# A nanobody against a PAS domain-containing protein from Euzebyales

Target, the Euzebyales PAS domain-containing protein: MRSPRRGVGPRPLSLHERKMMSGASRPDGGGTAVVIVDRRWKVTHVSPRFTELLGWPPELVSGRSLADLAHPDDQGGFQAALHELDLLGFASLDCRVCHHTGGWWRLAGTMTGHQQLMTLLCEVQPQD

Starting nanobody, numbered sequentially along its chain: QVQLVESGGGLVQAGGSLRLACIASGRTLSISAMAWFRQAPGKEREFVAAINRLTGSTYYGESVKGRFTISRDNAKNTVYLQMNRLKPEDTAVYFCAAGDSFSGDVTSPSEYDFWGQGTQVTVSS

Folding the sequences together gives this model.
Amino acid sequence: MRSPRRGVGPRPLSLHERKMMSGASRPDGGGTAVVIVDRRWKVTHVSPRFTELLGWPPELVSGRSLADLAHPDDQGGFQAALHELDLLGFASLDCRVCHHTGGWWRLAGTMTGHQQLMTLLCEVQPQD
Amino acid sequence: QVQLVESGGGLVQAGGSLRLACIASGRTLSISAMAWFRQAPGKEREFVAAINRLTGSTYYGESVKGRFTISRDNAKNTVYLQMNRLKPEDTAVYFCAAGDSFSGDVTSPSEYDFWGQGTQVTVSS
């Protein structure tokens, strides 16, 4: 229900909204995260929301392949995304990733970049 | 720079059970995949089971599916192979293997950079 605040700037009016999004308590469905990876999917950076939502401290995922956190049935999407990025300059990724304490969470978003680094802007949310 | 030590092998009668352990030491933080392979005399090395150390996802060879269970204890850097309903054809040297990625063909020995010395399992009829 609180989603509609997107049309308002994040100023003092969004103080209440910022407090809700800062995660003093866990968000109901998830949130937006940023992941930066190289061409072998090795994580170079995760935003604070990635850690907050998925429980992985940055030091435990840095240098690891994002695909190694993913559900085995979703592995084909990683190769497809690289191909799509090379052809179009952007790609989609929609996969299940493991929370640090267990369980699958959906990670769905768009990738941009080329050459050495790719930036994934994604929604992360629990999956039953 | 990763060392793997298997234990738990031995002689067991057909129908019995045995539990193997593989303890990893060294620079284990980079290891995502751990697996068991086996090799009987005169035969090629056969994939038995693999586990993704990060997600817990498992993969089994057809000849052991339903009888063997691979599991992990990340706090102890240990992977186990619980072998139930053992048959004489399970007789082999069992090797623990580790690799830095769980992508690719996890059933292929070439996906694993580190190997243990092996532990003998003998199943008598």
């Amino acid at each position: 229900m609180r989603s509609p605040r997107r049309g308002v700037g994040p100023r003092p009016l969004s103080l209440h909204e910022r407090k809700m999004m800062s995660g003093a308590s866990r968000p109901d469905g998830g949130g937006t995260a940023v992941v930066i990876v190289d061409r072998r999917w090795k994580v170079t950076h995760v935003s604070p929301r990635f850690t907050e939502l998925l429980g992985w401290p940055p030091e435990l995922v840095s240098g690891r392949s994002l695909a190694d956190l993913a559900h085995p049935d979703d592995q084909g999407g990683f190769q497809a995304a690289l191909h799509e990025l090379d052809l179009l300059g952007f790609a989609s990724l929609d996969c299940r990733v493991c929370h640090h304490t267990g369980g699958w969470w959906r990670l769905a978003g768009t990738m941009t970049g080329h050459q050495q680094l790719m930036t994934l802007l994604c929604e992360v949310q629990p999956q039953d | 720079q990763v060392q793997l030590v298997e234990s738990g092998g031995g002689l067991v009668q057909a129908g019995g059970s045995l539990r193997l352990a593989c303890i990893a030491s060294g620079r284990t933080l980079s290891i995502s995949a751990m697996a068991w392979f086996r090799q009987a005399p005169g035969k090629e090395r056969e994939f038995v089971a693999a586990i993704n150390r990060l997600t817990g996802s498992t993969y089994y060879g057809e000849s052991v599916k339903g009888r063997f269970t691979i599991s992990r204890d990340n706090a102890k850097n240990t992977v186990y192979l619980q072998m139930n309903r053992l048959k004489p054809e399970d007789t082999a040297v069992y090797f623990c293997a580790a690799g830095d990625s769980f992508s690719g063909d996890v059933t292929s020995p070439s996906e694993y950079d580190f190997w243990g010395q092996g532990t003998q399992v003998t199943v008598s009829s």

All structures and outcomes here were computed rather than measured, with each prediction judged at the binding interface.

## 1. L54Y and T55M

Together, L54Y and T55M in CDR2 were predicted to diminish binding relative to the starting design, the first incumbent. The binder's Leu54 had packed against target Arg64, Asp68 and Leu69, and its Thr55 against target Leu69, Cys98 and Trp104. The mutant had no reliable pose. Two larger side chains may have crowded this patch, though neither could be blamed individually.

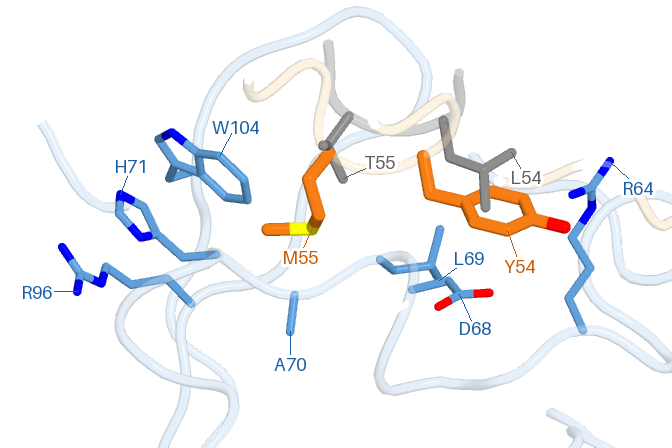
L54Y and T55M overlaid on the earlier pose near target Arg64, Leu69 and Trp104, with old side chains gray, new ones orange and target residues blue. The close-ups each come from a single predicted structure, whose polar contacts are dashed; the description keeps to bonds found in a majority of the models.

## 2. N52K and R53K

The CDR2 mutations N52K and R53K were predicted to diminish binding. The binder's Asn52 had hydrogen-bonded to the backbone of target Asp68, while its Arg53 had no consistent partner. The mutant could not be placed confidently. A long, charged lysine may have been a poor substitute for the short amide, although R53K could also have contributed.

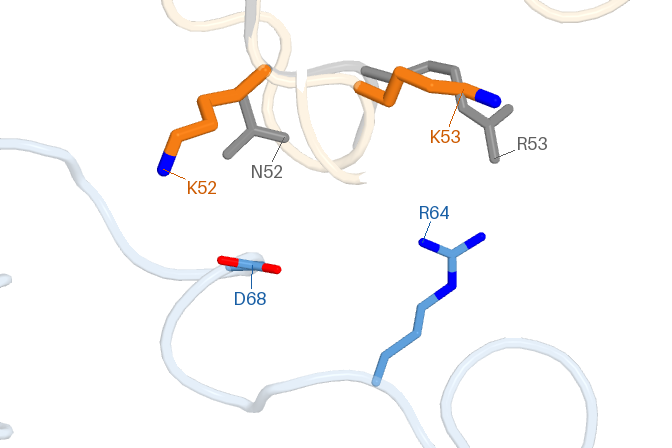
N52K and R53K overlaid on the earlier pose beside target Arg64 and Asp68.

## 3. T55N and D100N

Combining T55N in CDR2 with D100N in CDR3 diminished predicted binding, so the starting design remained the incumbent. The binder's Thr55 had rested on target Leu69, Cys98 and Trp104, and its Asp100 had only grazed target Asp68. No dependable pose emerged. Asparagine lacks threonine's methyl group and may have suited that nonpolar patch poorly, but D100N simultaneously removed a charge.

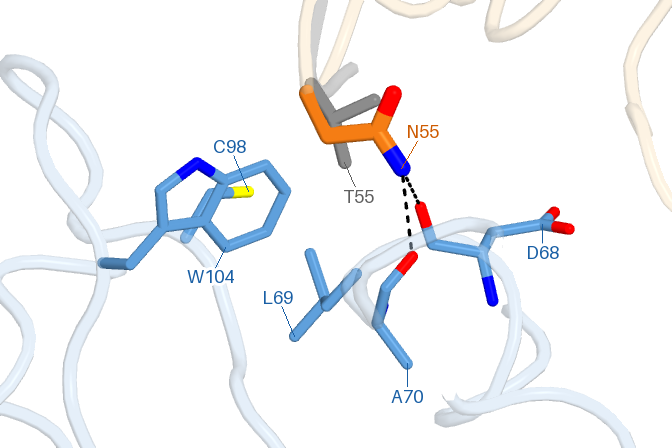
T55N near target Leu69, Cys98 and Trp104.

## 4. S32T

S32T in CDR1 was predicted to boost binding and became the incumbent. The binder's Ser32 had hydrogen-bonded to target Arg64 and Asp68; threonine kept the first bond and packed against Asp68 instead. Elsewhere in the binder, Ser101 gained a hydrogen bond to Asp68, and Leu54 lost contact with it. Threonine adds a methyl group while retaining the hydroxyl, which probably allowed a snugger fit without sacrificing polar bonding.

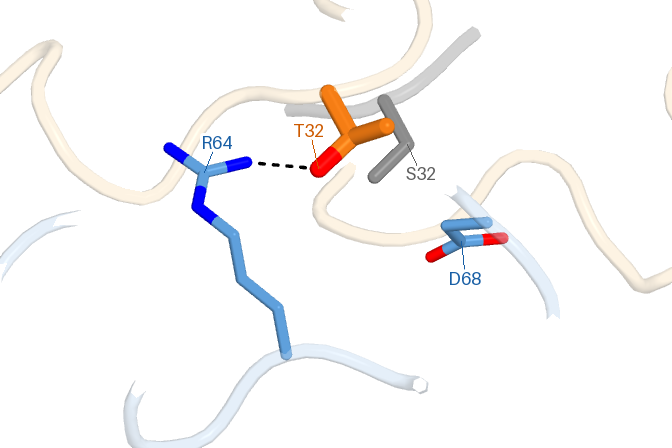
S32T beside target Arg64 and Asp68.

## 5. L54I and S103Y

With L54I in CDR2 and S103Y in CDR3, the model predicted a boost in binding, and both were carried forward. The binder's Ile54 packed against target Trp56, Arg64 and Leu69, as leucine had. Its Tyr103 gave up serine's side-chain hydrogen bond to target Asp68, kept the backbone bond, and reached target Trp41 and Ala67. Binder Thr55 lost contact with target Cys98. The added aromatic packing seemed the likelier source of the gain, though the pair did not separate the effects.

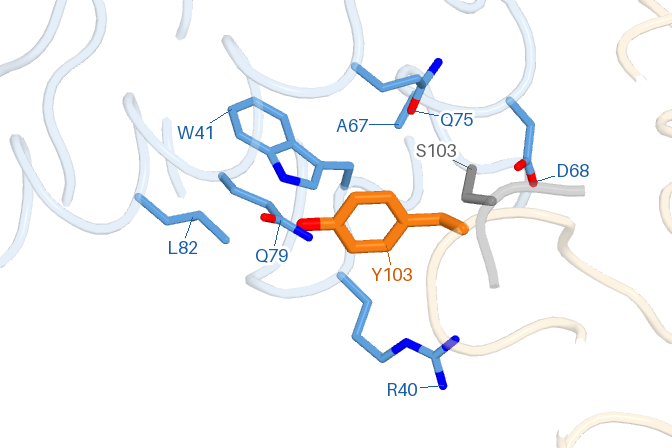
S103Y among target Trp41, Ala67, Asp68 and Gln79.

## 6. L29Y and S57G

L29Y in CDR1 and S57G in CDR2 were predicted to boost binding, making this mutant the incumbent. The binder's Leu29 had formed a backbone hydrogen bond to target Arg64, whereas tyrosine only brushed Leu60 and Arg64. Its Ser57 had packed on target Pro72, which glycine scarcely reached. Meanwhile, binder Tyr103 gained packing against target Arg40. Local contacts did not explain the gain, since both mutated positions touched less; the nanobody may have settled slightly differently.

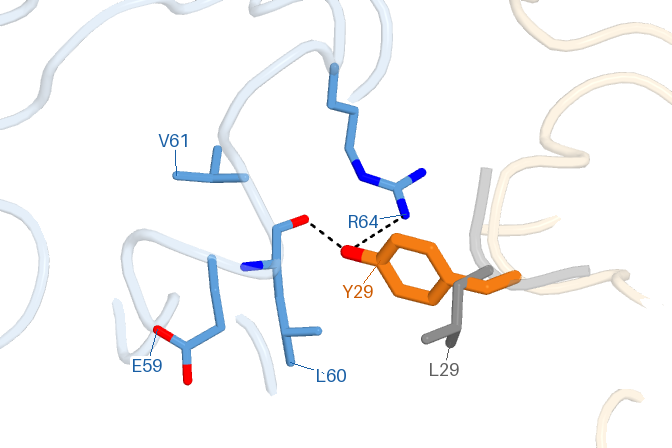
L29Y near target Leu60 and Arg64.

## 7. Y29L and Y103S

Two reversions, Y29L and Y103S, were predicted to diminish binding sharply. In the incumbent, Tyr103 packed against target Arg40, Trp41 and Ala67 and also hydrogen-bonded to Trp41 and Gln79. Serine bonded only to target Asp68, through backbone and side chain. The binder's Leu29 packed on target Leu60 and recovered its backbone bond to Arg64, apparently too little to offset the missing ring.

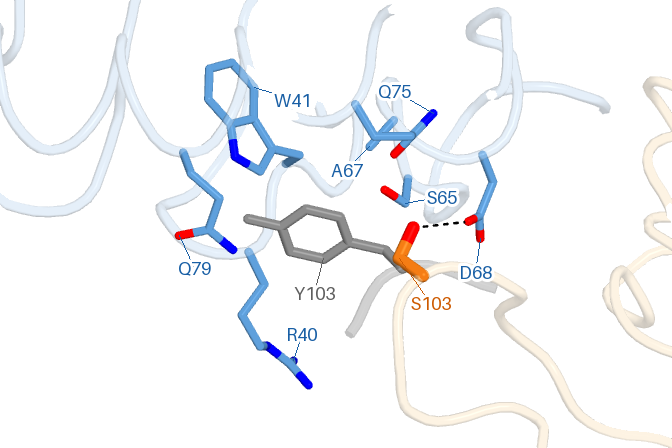
Y103S near target Arg40, Trp41, Asp68 and Gln79.

## 8. Y29F and Y103S

Pairing Y29F with Y103S greatly diminished predicted binding. The binder's Phe29 made a backbone hydrogen bond to target Arg64, which tyrosine had only skimmed. Its Ser103 again bonded to target Asp68 alone, leaving Arg40, Trp41, Ala67 and Gln79 without their tyrosine partner. A similar loss with two different residues at position 29 pointed toward Y103S as the cause.

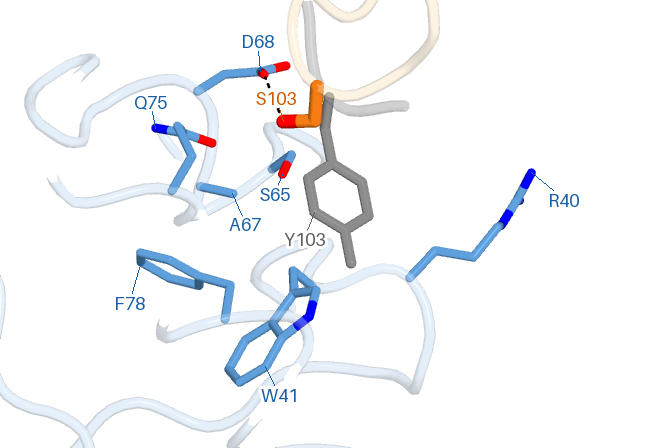
Y103S near target Trp41, Ala67 and Asp68.

## 9. Y29V and Y103P

For Y29V with Y103P, the prediction was severely diminished binding. The binder's Tyr29 had been marginal and its Tyr103 extensively engaged, and the mutant lacked a trustworthy pose. Proline has no aromatic ring or backbone NH and restricts loop shape, so it might have disrupted both the packing on target Trp41 and the backbone bond to target Asp68. Valine's share was unresolved.

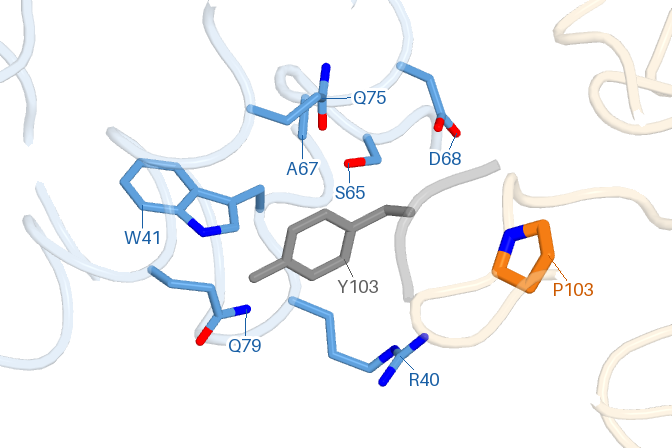
Y103P overlaid on the earlier pose near target Arg40, Trp41 and Asp68.

## 10. T55M

On its own, T55M was predicted to diminish binding substantially. The incumbent's Thr55 lay against target Leu69 and Trp104; with methionine, the complex could not be modelled confidently. Being hydrophobic was evidently insufficient, and the site may have needed threonine's short, branched shape. This mutation could also have accounted for the first mutant's result.

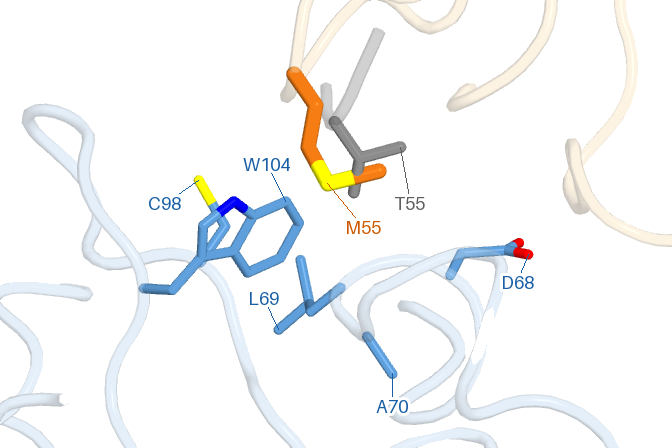
T55M near target Leu69, Cys98 and Trp104.

## 11. I54R

I54R was predicted to diminish binding markedly. The binder's Ile54 had nestled against target Trp56, Arg64 and Leu69, and arginine yielded no convincing pose. Placing a long, positively charged side chain on a largely nonpolar surface, next to another arginine, plausibly cost both packing and electrostatic compatibility.

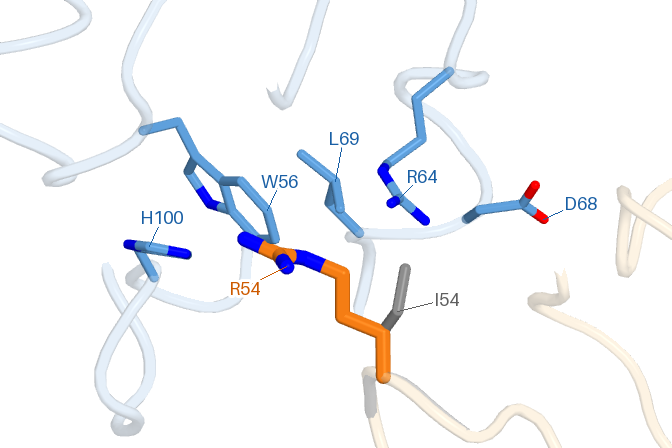
I54R overlaid on the earlier pose near target Trp56, Arg64 and Leu69.

## 12. T55W

With T55W, predicted binding was greatly diminished. Where the binder's Thr55 had packed on target Leu69 and Trp104, tryptophan gave no reliable arrangement. Its ring was probably too large. Since the much smaller asparagine had also fared poorly, albeit with a second mutation, this position seemed sensitive to shape and polarity as well as size.

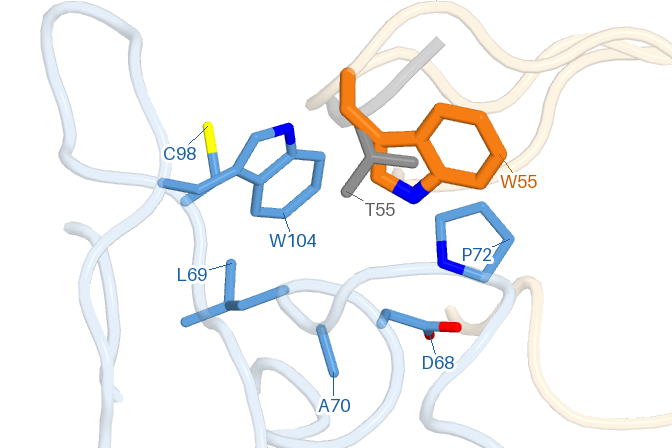
T55W near target Leu69, Pro72 and Trp104.

## 13. Y29L

Y29L alone was predicted to leave binding essentially unchanged, and the incumbent kept Tyr29. Both side chains made only glancing contact with target Leu60 and Arg64. This clarified two earlier pairs: the large loss in mutant 7 was best attributed to Y103S, and the gain in mutant 6 probably came from S57G.

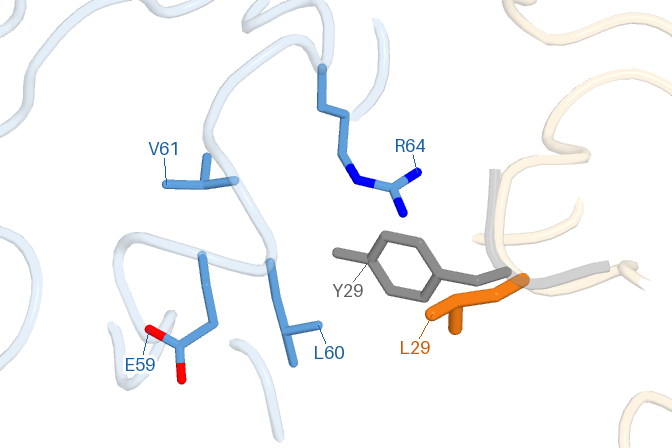
Y29L beside target Leu60 and Arg64.

## 14. G57D

The CDR2 mutation G57D was predicted to diminish binding strongly. Aspartate packed on target Pro72, which glycine had hardly touched, but the pose shifted. The binder's Ser101 lost its hydrogen bond to target Asp68, and its Tyr103 traded packing on target Arg40 and Trp41 for Asp68 and Gln75. One extra local contact thus appeared to displace more valuable ones in CDR3. Glycine's advantage, even over serine, may have been the room it left.

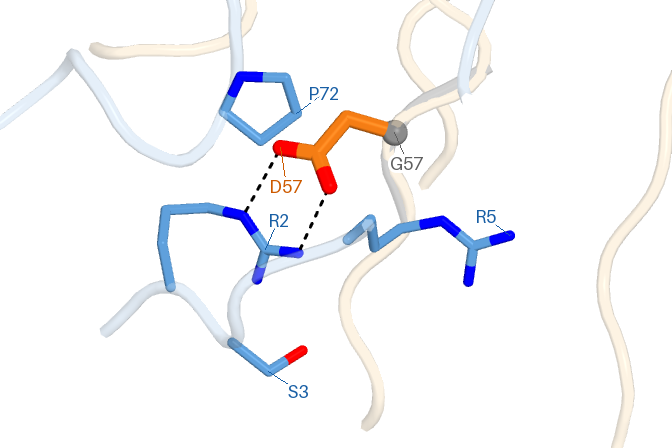
G57D near target Pro72, with the old binder overlaid on the new pose.

## 15. S101V

S101V in CDR3 brought a large predicted change, diminishing binding. The binder's Ser101 had hydrogen-bonded to target Asp68, and the valine mutant had no credible pose. Valine lacks a hydroxyl, so it probably removed a partner for the carboxylate while pressing nonpolar bulk against it.

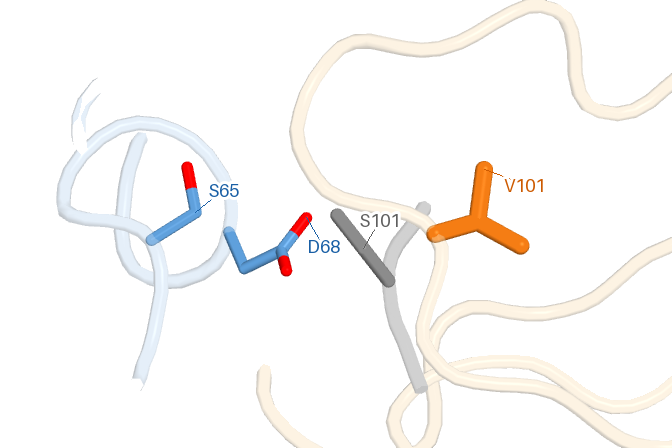
S101V overlaid on the earlier pose beside target Ser65 and Asp68.

## 16. S101F and Y103I

Together, S101F and Y103I were predicted to diminish binding severely. The binder's Ser101 had bonded to target Asp68, and its Tyr103 had spanned target Arg40, Trp41, Ala67 and Gln79. The mutant's placement was too uncertain to assign contacts. Both mutations removed hydrogen-bonding hydroxyls, and either could have been responsible.

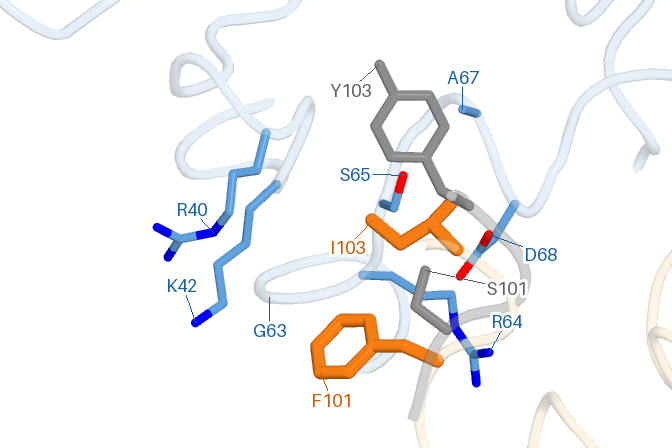
S101F and Y103I near target Arg40, Ala67 and Asp68.

## 17. Y103I

By itself, Y103I was predicted to diminish binding considerably. Isoleucine retained the backbone hydrogen bond to target Asp68 and packed on Ala67 and Asp68. However, it lost tyrosine's packing on target Arg40 and Trp41 and the hydrogen bonds to Trp41 and Gln79. As with serine, the backbone bond seemed insufficient without tyrosine's reach, flat ring and polar tip.

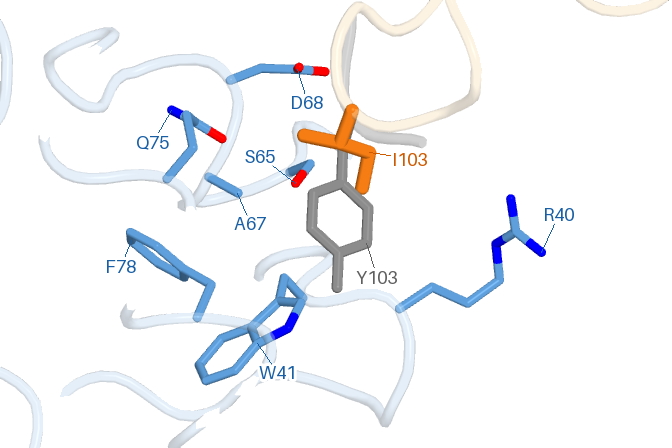
Y103I near target Arg40, Trp41, Ala67 and Asp68.

## 18. Y29N and G57L

Y29N combined with G57L was predicted to diminish binding steeply. The binder's Tyr29 had lightly touched target Leu60 and Arg64, and its Gly57 target Pro72; the mutant produced no dependable pose. Crowding by leucine would fit the results with serine and aspartate at position 57, but a contribution from Y29N could not be excluded.

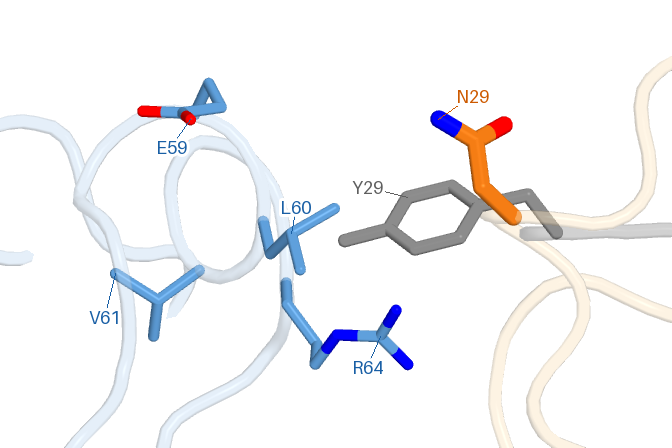
Y29N near target Leu60 and Arg64.

## The resulting design

Mutant 6 was the best overall, carrying L29Y, S32T, L54I, S57G and S103Y. It was predicted to boost binding greatly over the starting nanobody, with moderate confidence in its modelled interface.

Final sequence: QVQLVESGGGLVQAGGSLRLACIASGRTYSITAMAWFRQAPGKEREFVAAINRITGGTYYGESVKGRFTISRDNAKNTVYLQMNRLKPEDTAVYFCAAGDSFYGDVTSPSEYDFWGQGTQVTVSS

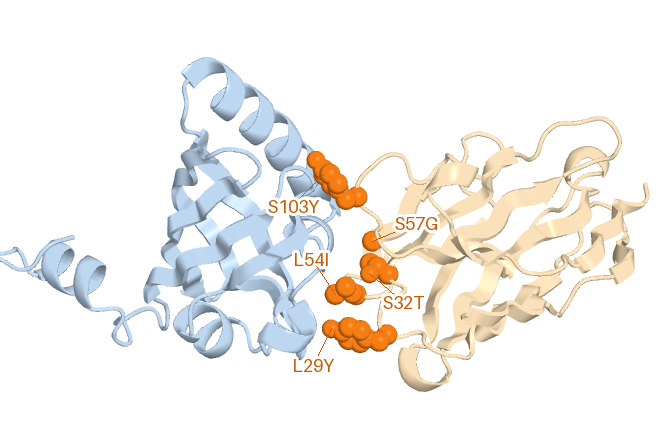
The whole final complex, with the target pale blue, the binder pale orange and side chains that differ from the start as orange spheres.

## What this target wants from a binder

The predictions favored a binder organized around the target's helical Asp68. That residue hydrogen-bonded with binder Asn52, Ser101 and the backbones of Phe102 and Tyr103. Short polar side chains suited this region, including binder Thr32, which packed on Asp68 and bonded to target Arg64. The binder's Asp100 added a salt bridge to target Lys42, though its value was never tested alone.

On either side, the predictions favored well-fitted packing. Binder position 103 did best with tyrosine, whose ring and hydroxyl could engage target Arg40, Trp41, Ala67 and Gln79. Position 54 suited an aliphatic side chain, isoleucine or leucine, against target Trp56, Arg64 and Leu69. Position 55 preferred compact threonine against target Leu69 and Trp104, and position 57 preferred glycine near target Pro72. Position 29 accepted tyrosine or leucine about equally.

The predictions disfavored a positive charge at binder position 54, larger side chains at 55, added bulk or charge at 57, nonpolar replacements at 101, and loss of the tyrosine at 103.